Interviewer: This site on a Klebsiella acetyltransferase mixes acidic side chains with nonpolar patches and exposed backbone, so a binder has to satisfy charge, shape and hydrogen bonding together.

The target sequence is: MKLPLTTPRLLLRRFRTEDLPSFSHYRNLPEVARFQSWTHYGMTEATAFYEQQRSQAFAEDESWFQLAVEIQANGALAGDVGIHFLDHGRQAELGMTFSPAYQHQGYAREAMRAVMALLFEQLAHHRLTAVVDTRNTGAIKLLEGLGFRREAHYRQNIFFKGEWGDEYLYALLRSEYQ

The starting minibinder, 77 residues long, is: MPKLTKKAREELREYAEEFLTDEQVDKLMDIVNANKDEEDQLVFQPAQVGIIQNVDLSDEDLRKLNRFLAKYERRRV

In silico complex, binder last:
């Protein structure tokens, strides 16, 4: 059984139409969008996202699959985790966005651990990667705390929201995962 | 950032021509080209919205386009 993933406090599952108001709301917050690829994320954008997601099989190669992160205790949507399945199930790139109301409570770490267990233990992935803005200290601490290693510093590699920016590439091998 | 360059937009047209009608391809490329930033790169989400709302695509054809586009999209941590 691949989905949903269950943790002590979380349910990681496919998106549902009912998620979209909350999803668009937290993604549209300036502090959430600061290091992400959007400046505006309303219901129009959320609906387009959902239409793209509903058409995909789980773990379809060369596609982004997004998990909704639900708080079991109250059913609230805490955030989302993206998986870009690559290389015929041997590699994946990860993305993540959490609502400020659910940050700094260990939820992101708990969610990411569940995804890592799915990918390394159940799906036998070899390597996971993630890209972060070098200024995103929260994301950096999260990835390093999960055991990811900084493999690259891309200097001035992206023109992003009106300025040149830097990115870090983080990676973790299955052999490095406990 | 997952943005489409001019070259990538040309590759998208070439790929879409394999399974879309000429009218669908023209509509697709009109939307893609209208949604560029100052550096002539596709503004990804508005283009996706326009495609879904304004091009009459089957679910299979939309899935093909989404798989093509996913290699240019990055979702950061």
């Amino acid at each position: 059984m691949k989905l949903p993933l269950t943790t002590p406090r979380l349910l990681l599952r496919r998106f549902r139409t009912e998620d979209l108001p909350s999803f668009s709301h937290y993604r549209n917050l300036p502090e959430v969008a600061r290091f992400q690829s959007w400046t505006h994320y309303g219901m129009t954008e959320a609906t387009a996202f959902y239409e793209q997601q509903r058409s995909q099989a789980f773990a379809e190669d060369e596609s982004w699959f997004q998990l909704a992160v639900e708080i079991q205790a109250n059913g609230a949507l805490a955030g989302d985790v993206g998986i870009h399945f690559l290389d015929h199930g041997r590699q994946a790139e990860l993305g993540m966005t959490f609502s400020p109301a659910y940050q700094h409570q260990g939820y992101a770490r708990e969610a990411m651990r569940a995804v890592m267990a799915l990918l390394f233990e159940q799906l036998a992935h070899h390597r996971l990667t993630a890209v972060v803005d070098t200024r995103n200290t929260g994301a950096i601490k999260l990835l390093e705390g999960l055991g990811f290693r900084r493999e690259a510093h891309y200097r001035q590699n992206i023109f992003f929201k009106g300025e040149w920016g830097d990115e870090y590439l983080y990676a973790l091998l299955r052999s490095e995962y406990q | 950032m997952p943005k489409l360059t001019k070259k990538a937009r040309e590759e998208l047209r070439e790929y879409a021509e394999e399974f879309l009608t000429d009218e669908q391809v023209d509509k697709l490329m009109d939307i893609v080209n209208a949604n560029k930033d100052e550096e002539d790169q596709l503004v990804f989400q508005p283009a996706q919205v326009g495609i879904i709302q304004n091009v009459d695509l089957s679910d299979e054809d939309l899935r093909k386009l989404n798989r093509f586009l996913a290699k240019y999209e990055r979702r950061r941590v």

How do they meet?

Designer: Every structure and binding effect here comes from computation, not measurement. The binder's third helix lies against a target helix, its fourth passes an acidic loop, and its tail reaches the target's strands.

Interviewer: In the fourth helix, binder R67 forms a salt bridge with target E60. What does R67K do?

Designer: It brings a large predicted gain and becomes the working design. K67 only grazes target E60 through S63, but elsewhere binder E39, Q48 and I52 pick up target W164, A48 and E51, respectively. Perhaps lysine lets the binder settle better while keeping a positive charge near the acidic loop.

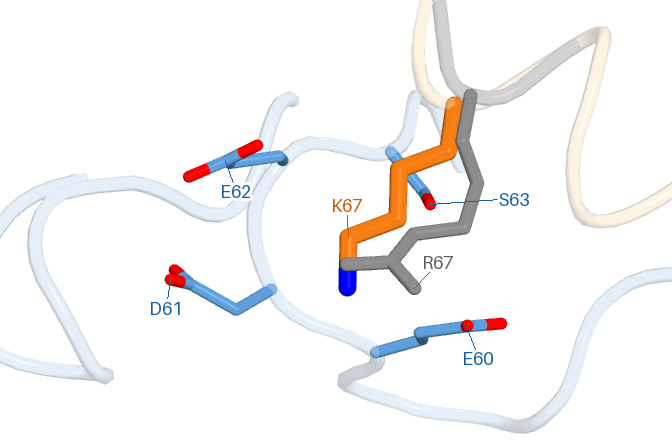
R67K beside target E60 to S63, with the old side chain gray, the new one orange and target residues blue. The close-ups each come from a single predicted structure, whose polar contacts are dashed; the text follows the consensus of the predictions, so the two can differ.

Interviewer: Binder I52, in the third helix, rests on target A48 and E51. How does I52F fare?

Designer: It is a far poorer predicted binder, with no reliable placement on the target. The ring may be hard to accommodate between the helices.

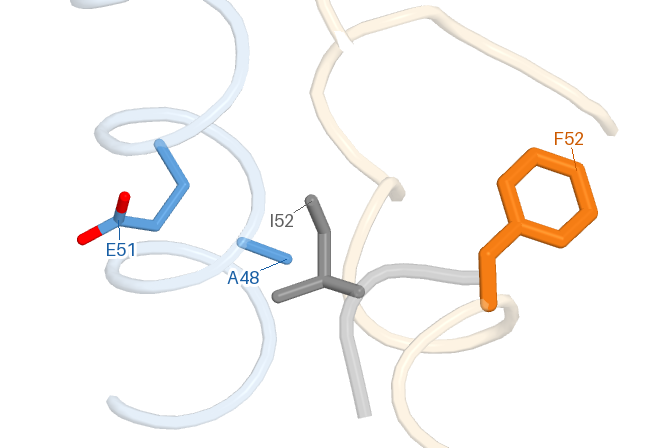
I52F overlaid on the earlier design's pose, near target A48 and E51.

Interviewer: What about L62A, where the fourth-helix leucine touches target S55?

Designer: The predicted effect is strongly negative, and the binding mode becomes uncertain. Alanine removes nonpolar bulk that may support the contact or the binder's own fold.

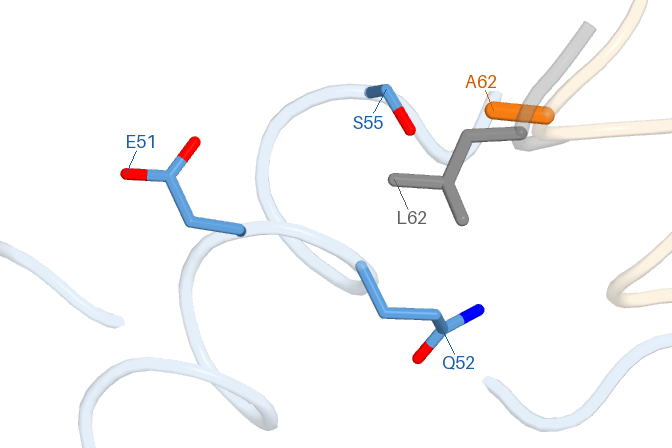
L62A with target E51, Q52 and S55.

Interviewer: The binder's terminal V77 sits against target G95, V132 and L143 and pairs its backbone with V131. What happens with V77S?

Designer: A large predicted loss, with no dependable pose. Serine could make the same backbone bond, so the missing nonpolar packing is the likely cause.

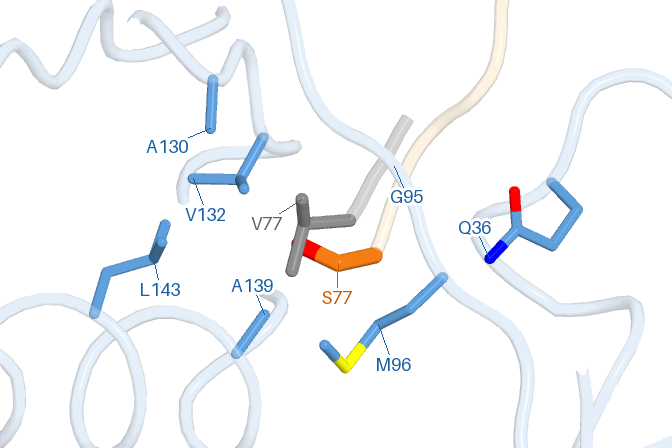
V77S among target G95, V132, A139 and L143.

Interviewer: K67Q removes the charge from the lysine skimming target E60 through S63. What follows?

Designer: This variant is expected to be a much weaker binder. It has no convincing placement, possibly because glutamine loses the attraction to that acidic stretch.

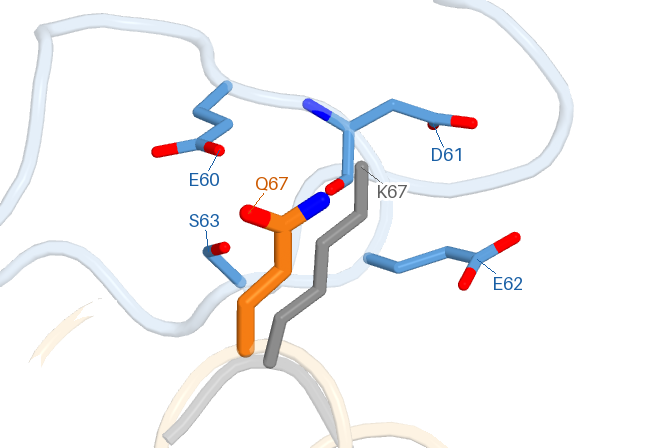
K67Q overlaid on the earlier design's pose, beside target E60 to S63.

Interviewer: And I52F/Q53E? Binder I52 meets target A48 and E51, while Q53 just brushes T44.

Designer: The predicted loss is large, and the pose is unresolved. I52F was already damaging alone, so the glutamate's share is unknown.

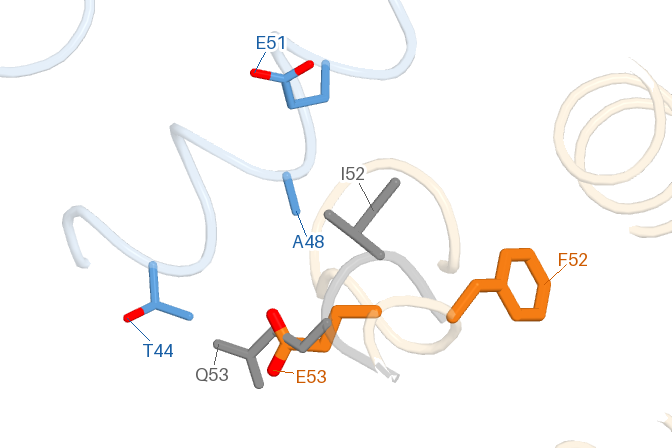
I52F/Q53E with target T44, A48 and E51.

Interviewer: In the tail, binder R76 forms salt bridges with target D133 and E167 and hydrogen bonds with F35, Q36 and M96. What does R76N do?

Designer: It gives a far poorer predicted binder that cannot be placed reliably. Asparagine is short and neutral, so it presumably cannot replace those salt bridges.

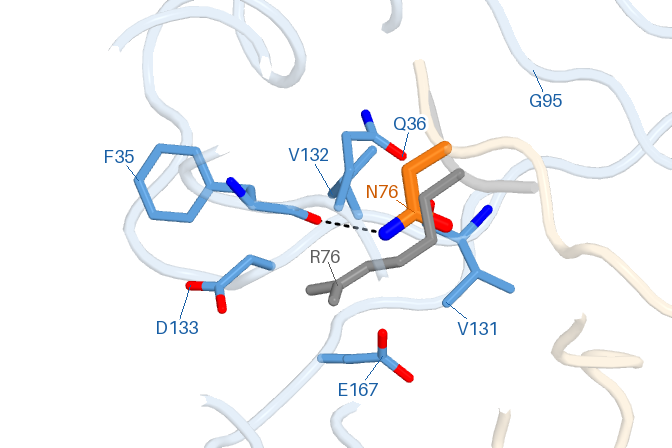
R76N with target F35, Q36, D133 and E167.

Interviewer: Binder Q45 lies against target W38 and Y41. Binder R74 touches target I158, bonds to S37 through its backbone and pairs with the charge of E167. How does Q45K/R74Q compare?

Designer: The predicted effect is strongly negative. K45 contacts target Y41, E45 and the backbone of H40, while Q74 keeps only a hydrogen bond to E167. Losing the salt bridge may matter, but neither substitution is isolated.

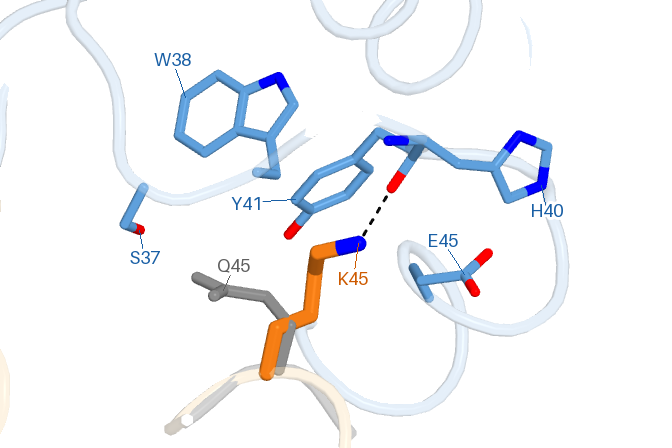
Q45K with target W38, H40, Y41 and E45.

Interviewer: K67R/E73G changes the lysine near target E60 and the glutamate resting on target W64. What is the result?

Designer: It is expected to be a much weaker binder, and no clear pose emerges. Undoing R67K could be enough to explain that, so the glycine's effect stays open.

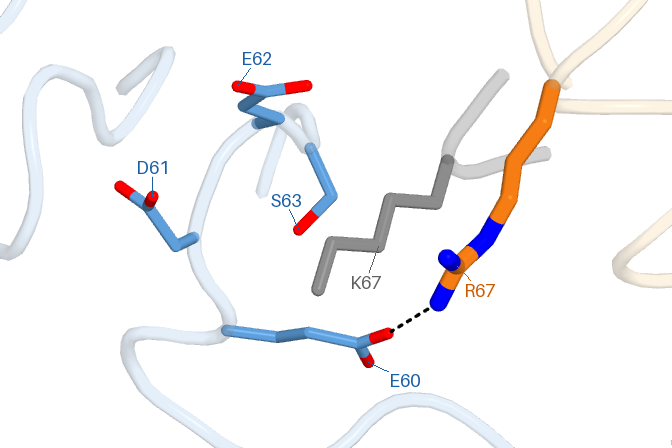
K67R beside target E60 to S63.

Interviewer: What if K67Y puts a ring at that light contact with target E60 through S63?

Designer: That is a large predicted loss, without a trustworthy pose. Lysine outperforms tyrosine, glutamine and arginine, suggesting that both charge and shape count.

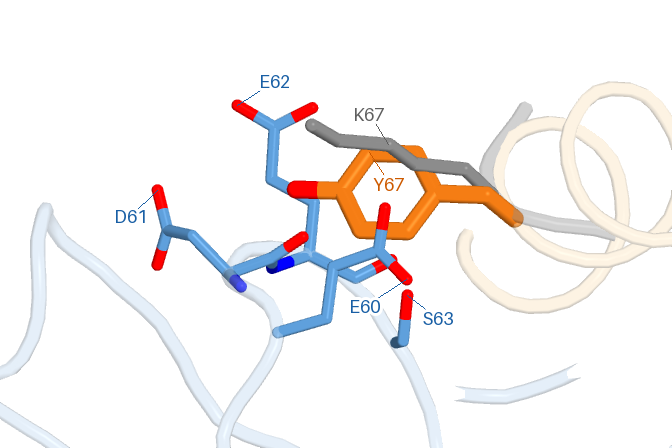
K67Y overlaid on the earlier design's pose, beside target E60 to S63.

Interviewer: Binder V49, in the third helix, nestles against target T44 and E45. And V49Y?

Designer: A far poorer predicted binder, whose position is uncertain. Tyrosine is probably too large where the helices approach closely.

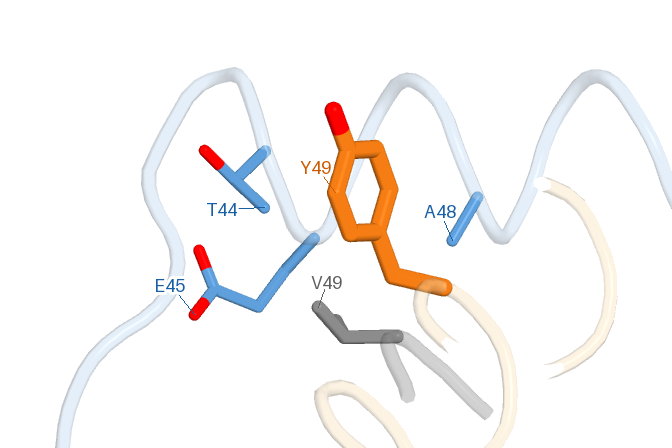
V49Y with target T44, E45 and A48.

Interviewer: Q45V/P46K changes the glutamine on target W38 and Y41, plus a proline with no lasting target contact. How does it do?

Designer: The predicted effect is positive, and this becomes the working design, retaining K67. V45 meets target Y41 and E45, while K46 finds no steady partner. Binder E39 trades target W164 for hydrogen bonds to the backbone of K161 and G162, and binder L62 and R63 lose some packing. Valine may suit the aromatic surface, or removing proline may help the third helix, but the pair shares the credit.

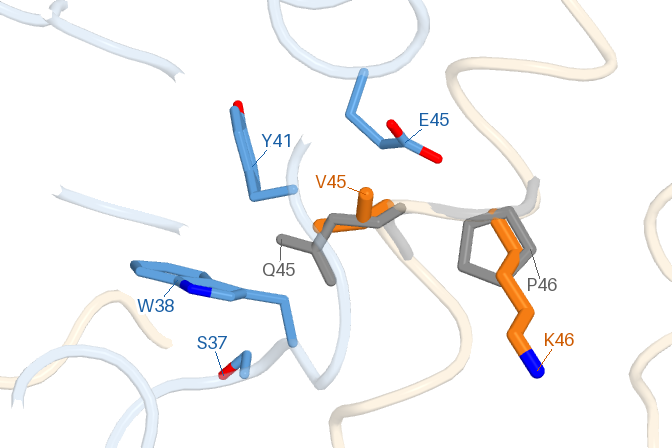
Q45V/P46K with target S37, W38, Y41 and E45.

Interviewer: From there, V45Q/I52F alters the valine on target Y41 and E45 and the isoleucine on A48 and E51. What happens?

Designer: It is a poorer predicted binder. Q45 leaves target Y41 and bonds to the backbone of H40, and F52 adds target T47. Binder D40 and Q48 lose hydrogen bonds to the backbone of target F159 and F49, which may outweigh the added contacts.

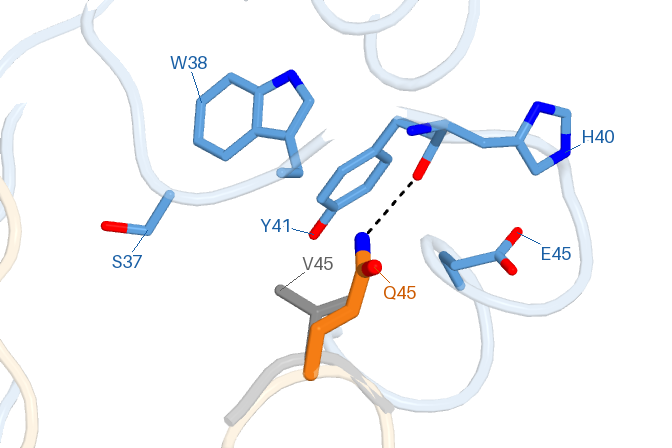
V45Q with target W38, H40, Y41 and E45.

Interviewer: Binder Q48, in the third helix, touches target A48 and bonds to the backbone of F49. What about Q48R/I52F, which also replaces the isoleucine on target A48 and E51?

Designer: Predicted binding is about unchanged, so the working design stays. R48 lies along target A48, F49 and Q52 and hydrogen-bonds to Q52, while F52 again reaches T47. The new bond may simply stand in for the old one.

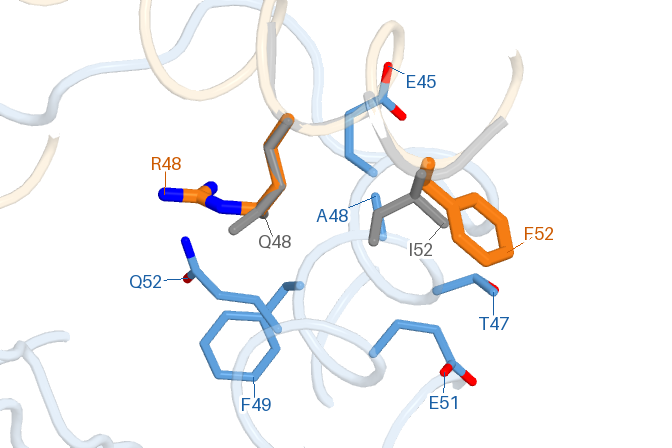
Q48R/I52F with target T47, A48, F49, E51 and Q52.

Interviewer: How does I52F/Q53E fare in this working design, where I52 still meets target A48 and E51 and Q53 grazes T44?

Designer: The predicted effect is negative. F52 adds target T47, and E53 has no stable contact. Binder L42 leaves target K161, and Q48 loses its bond to F49. Those losses may contribute, as may placing a negative charge near an acidic helix.

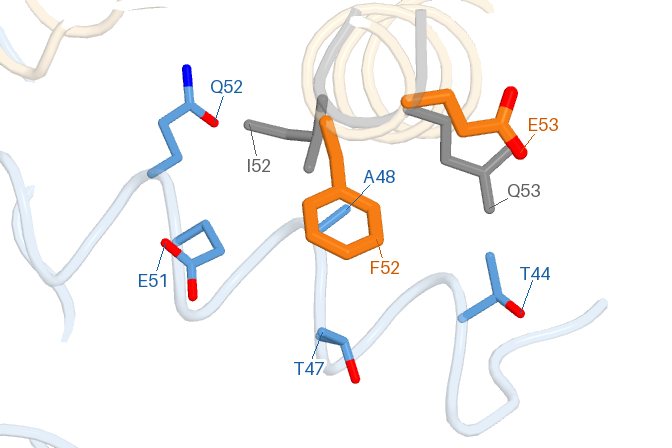
I52F/Q53E with target T44, T47, A48 and E51.

Interviewer: And Q48R alone, replacing the glutamine at target A48 and F49?

Designer: The predicted effect is neutral, and it is not carried forward. R48 keeps target A48 and bonds to Q52, while binder N66 and R75 gain bonds to target Q56 and Q52. The extra contacts bring no evident benefit.

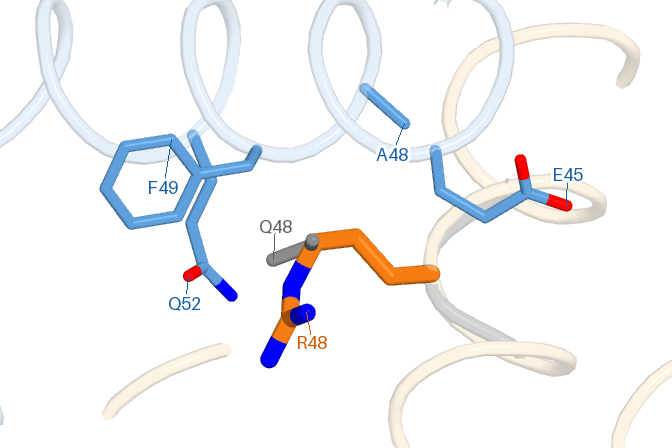
Q48R with target E45, A48, F49 and Q52.

Interviewer: Q41L/E73I changes two loop residues. Binder Q41 lightly brushes target S37 and I158, and the backbone of E73 bonds to target W64. What is predicted?

Designer: A large predicted loss. L41 rests on target S37 and F160, and I73 keeps the backbone bond while leaning on W64. However, binder V45, Q48 and R63 lose contacts with target Y41, F49 and Q56, respectively. The new packing may shift the helices, though either substitution could be responsible.

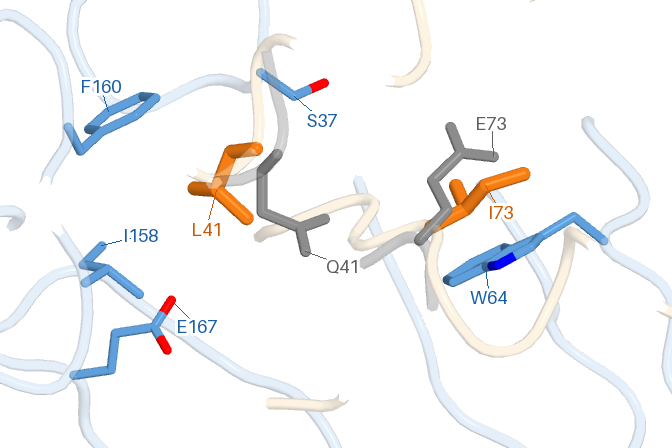
Q41L/E73I with target S37, W64, I158 and F160.

Interviewer: What does I52F alone now do to the contact with target A48 and E51?

Designer: The variant is expected to be a weaker binder. F52 keeps both and adds T47, but binder Q48 loses its bond to target F49. The ring may disturb that bond, which would explain why it is tolerated alongside R48, whose partner is target Q52.

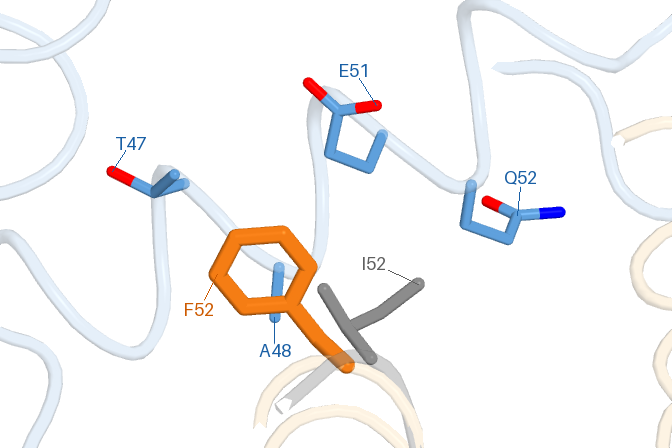
I52F with target T47, A48, E51 and Q52.

Interviewer: Which design is best overall?

Designer: The one carrying Q45V/P46K/R67K, a far better predicted binder than the start.

Its sequence is: MPKLTKKAREELREYAEEFLTDEQVDKLMDIVNANKDEEDQLVFVKAQVGIIQNVDLSDEDLRKLNKFLAKYERRRV

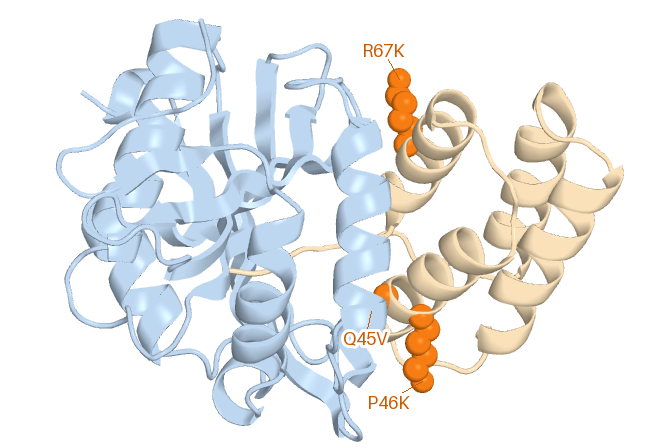
The final complex, with the target pale blue, the binder pale orange and side chains that differ from the start as orange spheres.

Interviewer: What does this target want from a binder?

Designer: The predictions favor a tail anchored by R76 against target D133 and E167, with nonpolar V77 against V132 and L143. Binder R74 also pairs with target E167, though its contribution is not isolated. In the fourth helix, they favor leucine over alanine at 62, and lysine at 67 beside the acidic loop.

In the third helix, they favor modest branched side chains at 49 and 52, and V45 together with K46. Position 48 accepts glutamine or arginine, each donating a hydrogen bond. They argue against aromatic rings at 49 and 67, phenylalanine at 52 when 48 is glutamine, the Q41L/E73I pair, and small polar replacements for the tail's anchors.